# Substitutions in a minibinder against a phospholipase/carboxylesterase

The target is a phospholipase/carboxylesterase from *Desulfocurvibacter africanus*.

Target sequence: MAHSVRAFHPSGSRVTLQYLLHFPSGALEGDWPLAIFLHGAGERGDDPRLLLRQGLPRHAEAHAKDLPFLLVSPQCPDWSSWQQHLGHVEELLEVVMAEHPVDPDRIYLTGISMGGFGAWFLGTERPERFAAVAPICGYGPEALGFPERVCALRQVPVWAFHGAKDTVVPAEESRKLVDALRLCGGDVRLTIYPDVGHDSWTQTYDDPELYDWMLAQRKSRAVEGEPKQSRML

Starting binder sequence: MSRFTPEERAELRLLVRKVQRRADELLEEALERGVNGEELRQAIEEFWDQMFEVNFIATFEEIKRKIPEAVEEFIERLEELLERQ

This is the structural model for those sequences.
């Protein structure tokens, strides 16, 4: 078994969040990059081993010898979605960073389906936290300020993925968010798989290019908001 | 970009908040009283499937109708499970 099962009790809450940790390969020196993975609707519950069925934890279990970051995989309780647990995930991140040698400039956020929404939502709530965001078959509810809300990520690299034949979440949901982020000057990519349905995450997480891209990203500590001096002509 | 006006989006946000509170109280009671297992899980899954589909409905008036309907179905299901407890 390549994972550790943990439980977290958020401050001022009756909720217990189960989560998995997958540790980086033993050759990694210095402070570790960290990835947070947000699962889809089918993996809700109070048995975090369910998370091993899909997405990044499934990939990490099969590739434990080569894992290039600490992976944190919280489980959303049965009665809820990620909207109700953003603060709990933030608090969990603080606990994990206090217990492990994490590089705070190399924190990555990713998720699938309901967790793809979670990645867009948490990313836009705390853009200063993440070096990169990779939402897969995600969406953004208009009642929560999407698509315009994505402009909070204009200084955070984003790579969105979707299956063209997805009948659960239309691929247009990703196009809408990516187009809005491009319009406000974001660094954003979109990969549409032409013959793929709802499971666009298995292929994505099995592709080494995703991890090469993530690990190339580091948070800027440059002075935010200062105008760049314009060149004449 | 947005299918709806800012006023319409604000109305949807308030509607979701109002109806979600009604359902949350019954769900919390069901969990506290130990109404567990496959029937509760199925009811929760059906509710979230309906609420998920709301995100893709094109018309404002249809969304306004569908949200209370989904919540009402969920409440009825929870009440049935609580009565059999």
């Amino acid at each position: 078994m390549a994972h550790s099962v943990r439980a977290f009790h958020p401050s001022g809450s009756r909720v217990t969040l189960q989560y998995l940790l997958h540790f980086p390969s033993g050759a990694l020196e210095g402070d570790w990059p960290l990835a947070i993975f947000l699962h889809g609707a089918g993996e809700r519950g109070d048995d975090p081993r369910l998370l091993l069925r899909q997405g990044l934890p499934r990939h990490a279990e099969a590739h434990a010898k080569d894992l290039p970051f600490l992976l944190v995989s919280p489980q959303c309780p049965d009665w809820s979605s990620w909207q109700q647990h953003l603060g709990h995930v933030e608090e969990l991140l603080e606990v994990v960073m206090a217990e492990h040698p994490v590089d705070p400039d190399r924190i990555y956020l990713t998720g699938i389906s309901m967790g793809g929404f979670g990645a867009w939502f948490l990313g836009t709530e705390r853009p200063e936290r993440f070096a990169a965001v990779a939402p897969i078959c995600g969406y953004g509810p208009e009642a929560l300020g999407f698509p315009e809300r994505v402009c909070a990520l204009r200084q955070v690299p984003v790579w969105a993925f979707h299956g063209a034949k997805d009948t659960v979440v239309p691929a247009e949901e990703s196009r809408k968010l990516v187009d809005a982020l491009r319009l406000c000057g974001g660094d954003v990519r979109l990969t549409i798989y032409p013959d793929v349905g709802h499971d666009s995450w298995t292929q994505t997480y099995d592709d080494p290019e995703l991890y090469d891209w993530m690990l190339a990203q580091r948070k800027s500590r440059a002075v935010e908001g200062e105008p760049k001096q314009s060149r004449m002509l | 970009m947005s299918r709806f006006t800012p006023e319409e989006r604000a109305e949807l946000r308030l509607l979701v908040r109002k109806v979600q509170r009604r359902a949350d109280e019954l769900l919390e009671e069901a969990l506290e009283r130990g109404v567990n297992g496959e029937e509760l899980r199925q009811a929760i899954e059906e509710f979230w499937d309906q609420m998920f589909e709301v995100n893709f409905i094109a018309t404002f008036e249809e969304i306004k109708r569908k949200i209370p309907e989904a919540v009402e179905e969920f409440i009825e299901r929870l009440e049935e499970l609580l009565e059999r407890q």

All structures and binding outcomes described here are computed rather than measured.

## Trial 1: S2V

Binder S2 lies in the N-terminal loop. Its contacts are unknown because the starting design, the first parent sequence, cannot be placed reliably on the target. The S2V variant is predicted to bind worse and is discarded. Its placement is also uncertain, so no contact explains the decline.

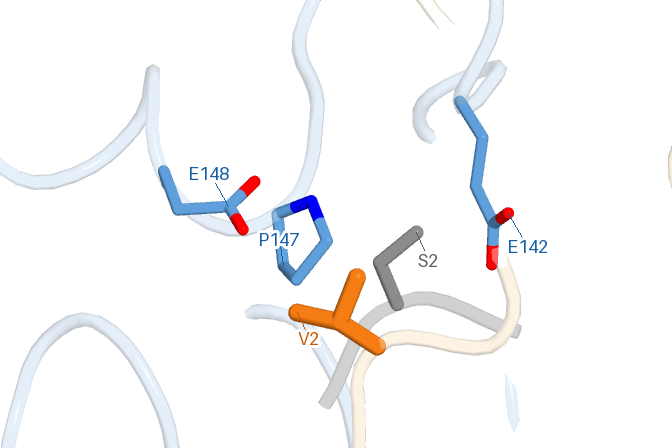
S2V with target E142, P147 and E148, showing the old side chain in gray, the new one in orange and target residues in blue. In every panel, a dashed line is a polar contact in that particular model; the text counts only contacts that most of the models share.

## Trial 2: R3I, L31I and F52W

These substitutions alter the binder's N-terminal loop, helix 1 and helix 2, respectively, at positions with no established contacts. The variant is predicted to bind more loosely than the parent sequence, which is retained. No dependable binding geometry emerges, and the three effects cannot be separated.

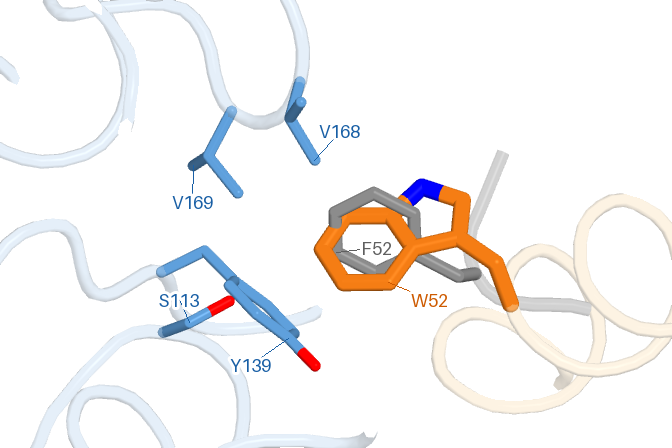
F52W with target S113, Y139, V168 and V169.

## Trial 3: L27R

Arginine replaces binder L27, a helix 1 residue whose contacts are unknown. L27R may make the binder more potent, according to the prediction, and is carried forward. The complex now has a defined arrangement, with R27 against target W79. Arginine can lay its flat, charged end over an aromatic ring, which may help settle the helix there.

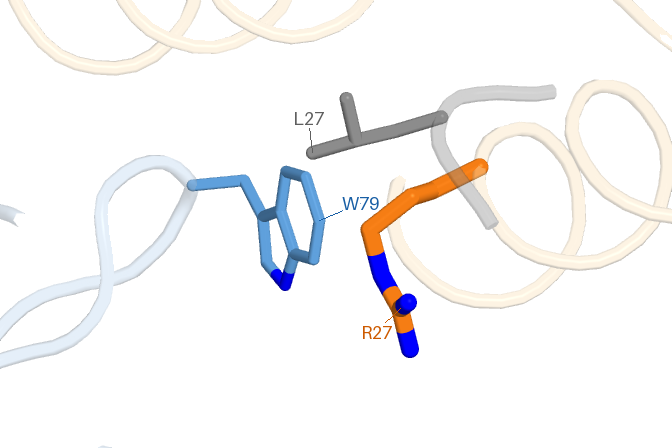
L27R with target W79.

## Trial 4: K64I

Binder K64, in helix 3, has no consistent contact with the target. K64I is predicted to be roughly neutral for binding, and the parent sequence stays unchanged. Isoleucine finds no partner either, which probably explains why removing the charge matters little.

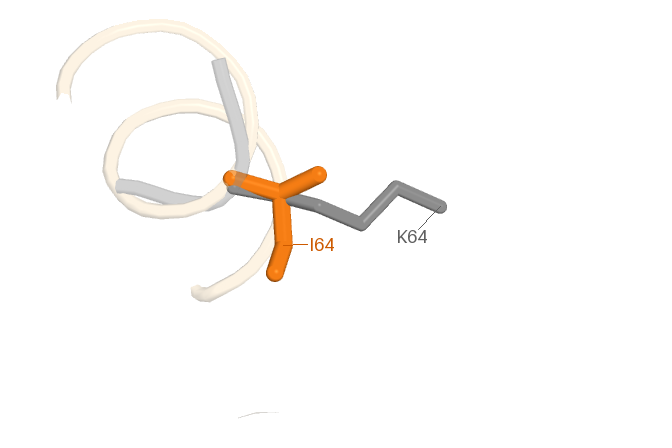
K64I, with no target residue near enough to draw.

## Trial 5: M1L, R3K and R9K

In the binder's loop, M1 grazes target P147. R3 rests on target E142, forming a backbone hydrogen bond and a salt bridge, but lies near the like charge of target K176. In helix 1, R9 pairs with target E148.

With these substitutions, the complex is expected to form far less readily, and the variant is dropped. It no longer has a reliable position on the target. Chemically conservative changes can thus be costly together, although none can be blamed individually.

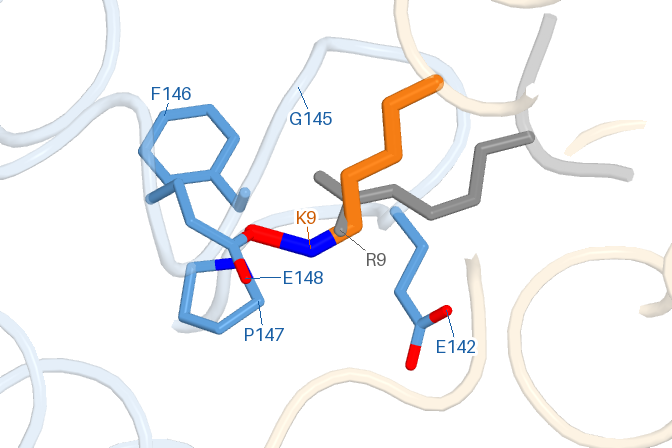
R9K with target E142, G145, F146, P147 and E148.

## Trial 6: R9K and R17E

Both positions lie in binder helix 1, where R9 forms a salt bridge with target E148 and R17 has no lasting partner. The variant is predicted to bind better and becomes the parent sequence.

K9 keeps the bridge, packs and pairs with target E142, and hydrogen-bonds to the backbone of target F146. E17 makes no stable contact. Lysine's compact amino group plausibly suits this acidic loop, but a contribution from the charge reversal at position 17 cannot be excluded.

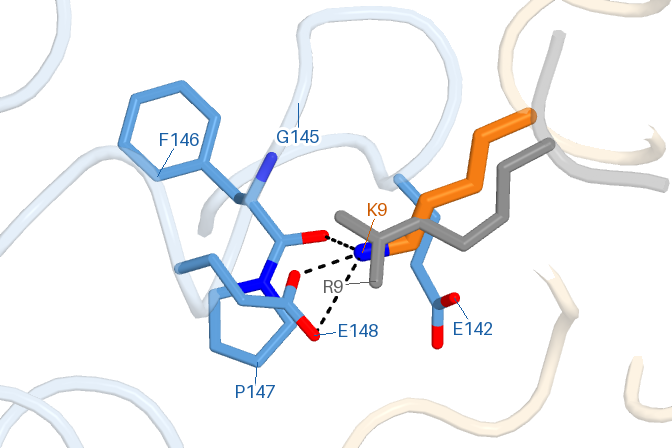
R9K beside target E142, F146 and E148.

## Trial 7: R3K, A23Y and E32A

Binder R3 engages target E142 from the loop, whereas A23 and E32 in helix 1 have no regular target contacts. The variant is computed to bind far more tightly than the parent sequence, and all three substitutions are kept.

K3 retains the backbone hydrogen bond and packing with E142, loses the salt bridge and stays near target K176. Y23 hydrogen-bonds to the backbone of target W79, binder Q20 gains a hydrogen bond to target Q84, and A32 remains unengaged. Tyrosine's longer reach may secure helix 1, though its effect is not isolated.

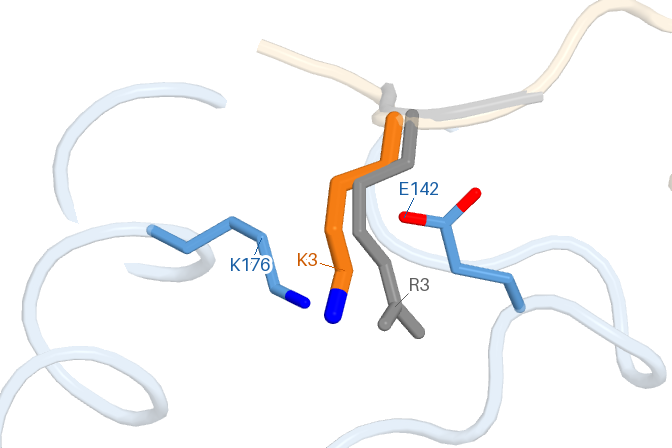
R3K with target E142 and K176.

## Trial 8: I63A

This substitution shortens binder I63, a helix 3 residue without a persistent target contact. I63A may raise binding potency, as modelled, and joins the parent sequence. A63 has no target partner either, but binder R13 takes over from L12 in packing against target A143. A small adjustment between helices is possible, although the contacts do not clearly explain the gain.

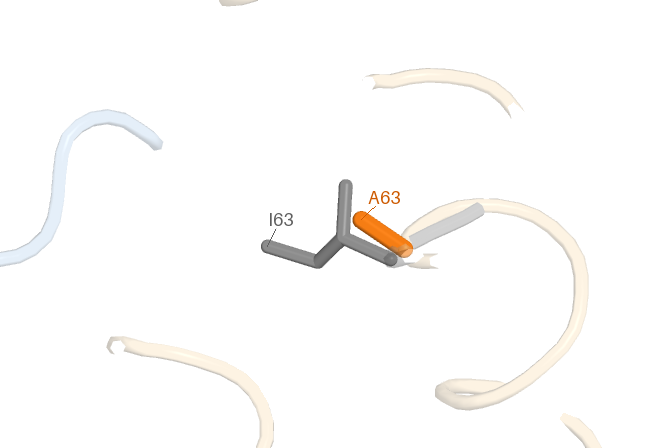
I63A, with no target residue near enough to draw.

## Trial 9: M1L, F4Y and V71L

In the binder's loop, M1 brushes target E142, P147, K176 and L183, while F4 packs against E142 and forms a backbone hydrogen bond to it. V71, in helix 3, has no stable target contact. The combination is predicted to be very detrimental to binding and is rejected.

L1 now meets target A180, Y4 preserves the contacts of F4, and L71 gains none. These contacts offer no evident cause for the loss.

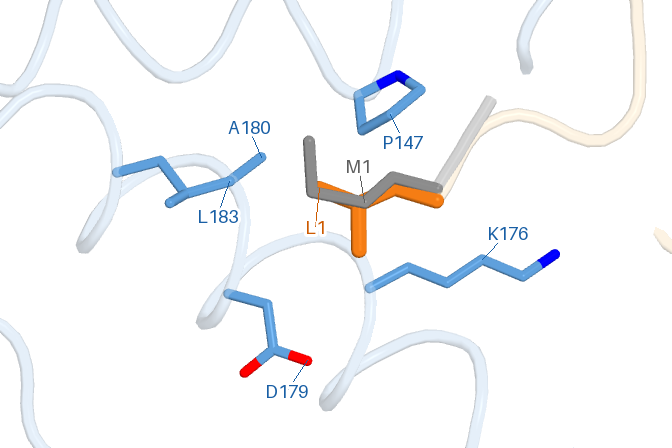
M1L with target P147, K176, D179, A180 and L183.

## Trial 10: F4Y and R13L

Binder F4 in the loop lies against target E142, and R13 in helix 1 against target A143. After both substitutions, the complex is expected to form much less readily, so the parent sequence stands. The variant's orientation is unresolved. Removing a positive charge near an acidic loop could contribute, as could the added hydroxyl at position 4.

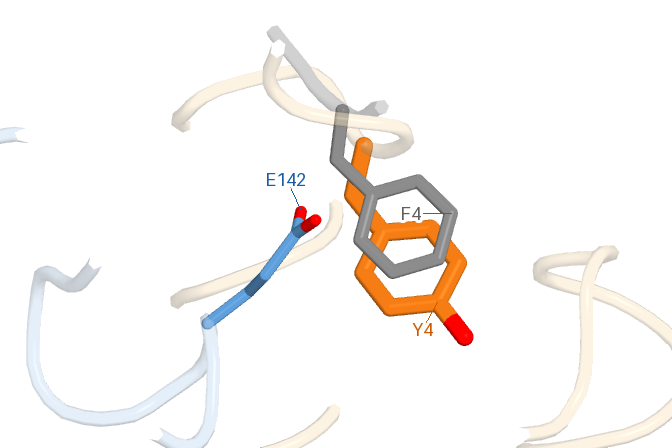
F4Y with target E142.

## Trial 11: F4Y

Alone, F4Y adds one hydroxyl to the binder ring that rests on target E142. The variant is predicted to bind far worse and is discarded.

Y4 keeps the packing and backbone hydrogen bond, while binder Q20 loses its bond to target Q84. The hydroxyl may be awkward to accommodate, but the local contacts do not show why. F4Y could by itself account for the losses in trials 9 and 10.

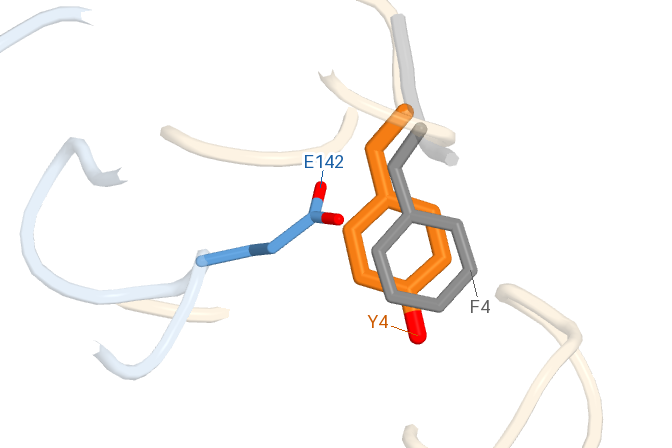
The single substitution F4Y with target E142.

## Trial 12: F4L and Y23V

Two binder aromatics become aliphatic: loop residue F4, which contacts target E142, and helix 1 residue Y23, which bonds to the backbone of target W79. Predicted binding is far looser than for the parent sequence, and neither substitution is kept.

The variant cannot be positioned with confidence. Valine cannot supply tyrosine's hydrogen bond, and leucine may fit less well than a flat ring, so either change could be responsible.

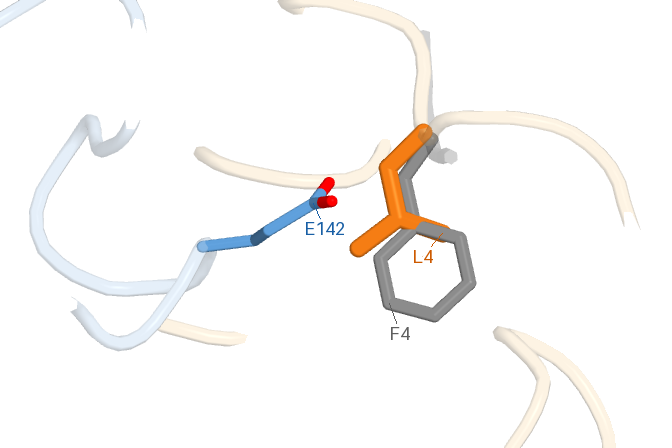
F4L with target E142, the variant overlaid on the earlier design's pose.

## Trial 13: R27S

Serine replaces binder R27, the helix 1 residue lying against target W79. R27S is predicted to be highly detrimental to binding, so arginine stays.

S27 makes no sustained contact. Binder Y23 now packs against W79, and the bond from binder Q20 to target Q84 disappears. Since leucine also fares worse at position 27, the site appears to favor arginine's combination of length and positive charge.

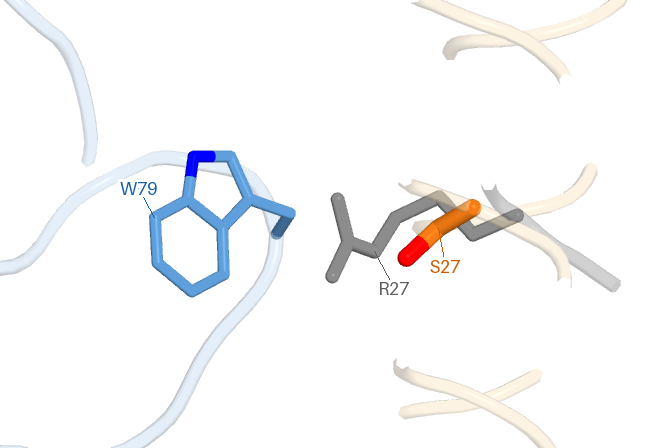
R27S with target W79.

## Trial 14: M1L

The binder's terminal M1 only skims target E142, P147, K176 and L183. With M1L alone, the complex is expected to form about as readily, and the parent sequence keeps methionine. L1 packs against target D179, A180 and L183, suggesting that the chain end can exchange contacts at little cost. M1L alone is therefore unlikely to explain trials 5 and 9.

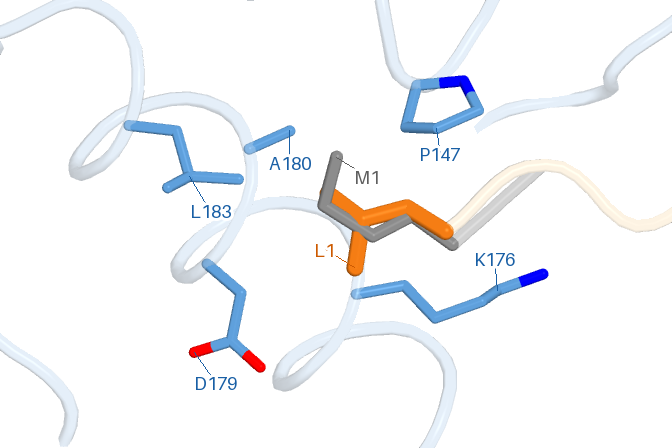
M1L beside target P147, K176, D179, A180 and L183.

## Trial 15: K9H, L12Y and R13K

All three positions lie in binder helix 1. K9 packs against target E142, bonds to the F146 backbone and pairs with E148. L12 lightly touches target A143, and R13 rests against it. The variant is predicted to bind far worse and is set aside.

No trustworthy geometry remains. Histidine, shorter and mostly uncharged, probably cannot maintain the salt bridge, but tyrosine's bulk or the loss of arginine could also matter.

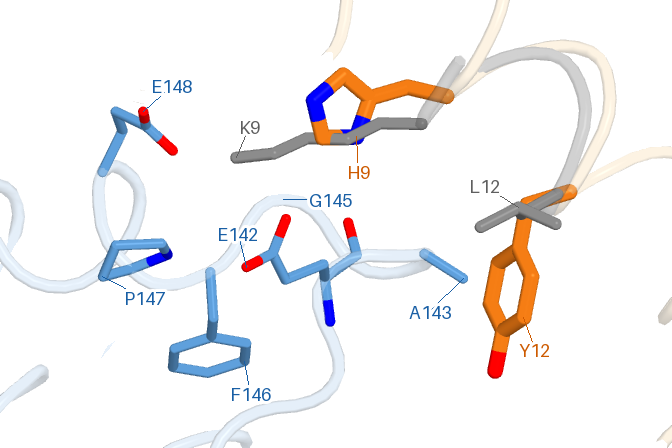
K9H and L12Y with target E142, A143, F146 and E148, the variant overlaid on the earlier design's pose.

## Trial 16: W48T

Binder W48, in helix 2, hydrogen-bonds to the backbone of target W79 and packs against W79, S80, S81 and Q84. The W48T variant is expected to bind on a par with the parent sequence, which is retained.

T48 only grazes target R44 and W79, and binder Q20 loses its bond to Q84. The contacts do not explain this tolerance. The result also suggests that losing the Q20 bond is not enough to explain trials 11 and 13.

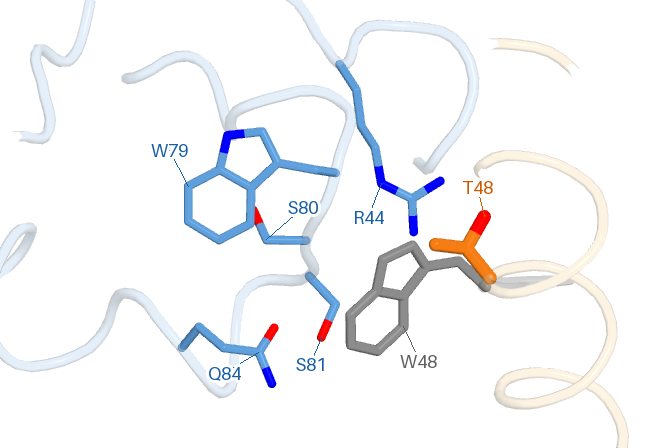
W48T with target R44, W79, S80, S81 and Q84.

## The design with R3K, R9K, R17E, A23Y, L27R, E32A and I63A

The best design is the parent sequence established in trial 8. It is predicted to bind far better than the start, with a confidently modelled interface.

Final binder sequence: MSKFTPEEKAELRLLVEKVQRRYDELREEALARGVNGEELRQAIEEFWDQMFEVNFIATFEEAKRKIPEAVEEFIERLEELLERQ

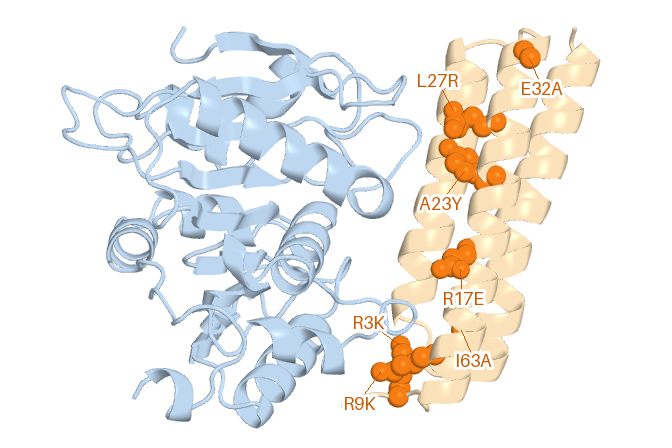
The final complex, with the target in pale blue, the binder in pale orange and side chains that differ from the start as orange spheres.

## What the predictions favor

At the target's acidic loop, the predictions favor lysine at binder position 9, reaching target E148 and the F146 backbone, and phenylalanine at position 4 against target E142. Binder S2 and the backbones of K3 and F4 hydrogen-bond to E142, while R13 covers target A143. Both lysines appear in favorable and unfavorable combinations, so their value may depend on context.

Around target W79, the predictions favor arginine at binder position 27 and, less certainly, a hydrogen-bonding tyrosine at 23. Binder I44 and W48 also pack there, although position 48 tolerates threonine. Further along helix 2, F52, N55 and F56 meet target Y139, with the two rings also covering target V169. This patch appears suited to hydrophobic side chains, but none of these positions is tested alone. Away from the interface, alanine is preferred to isoleucine at 63.

The clearest substitutions to avoid are F4Y and R27S, and S2V is unfavorable in the starting design. The predictions also disfavor replacing the aromatics at 4 and 23 together, and combining K9H, L12Y and R13K.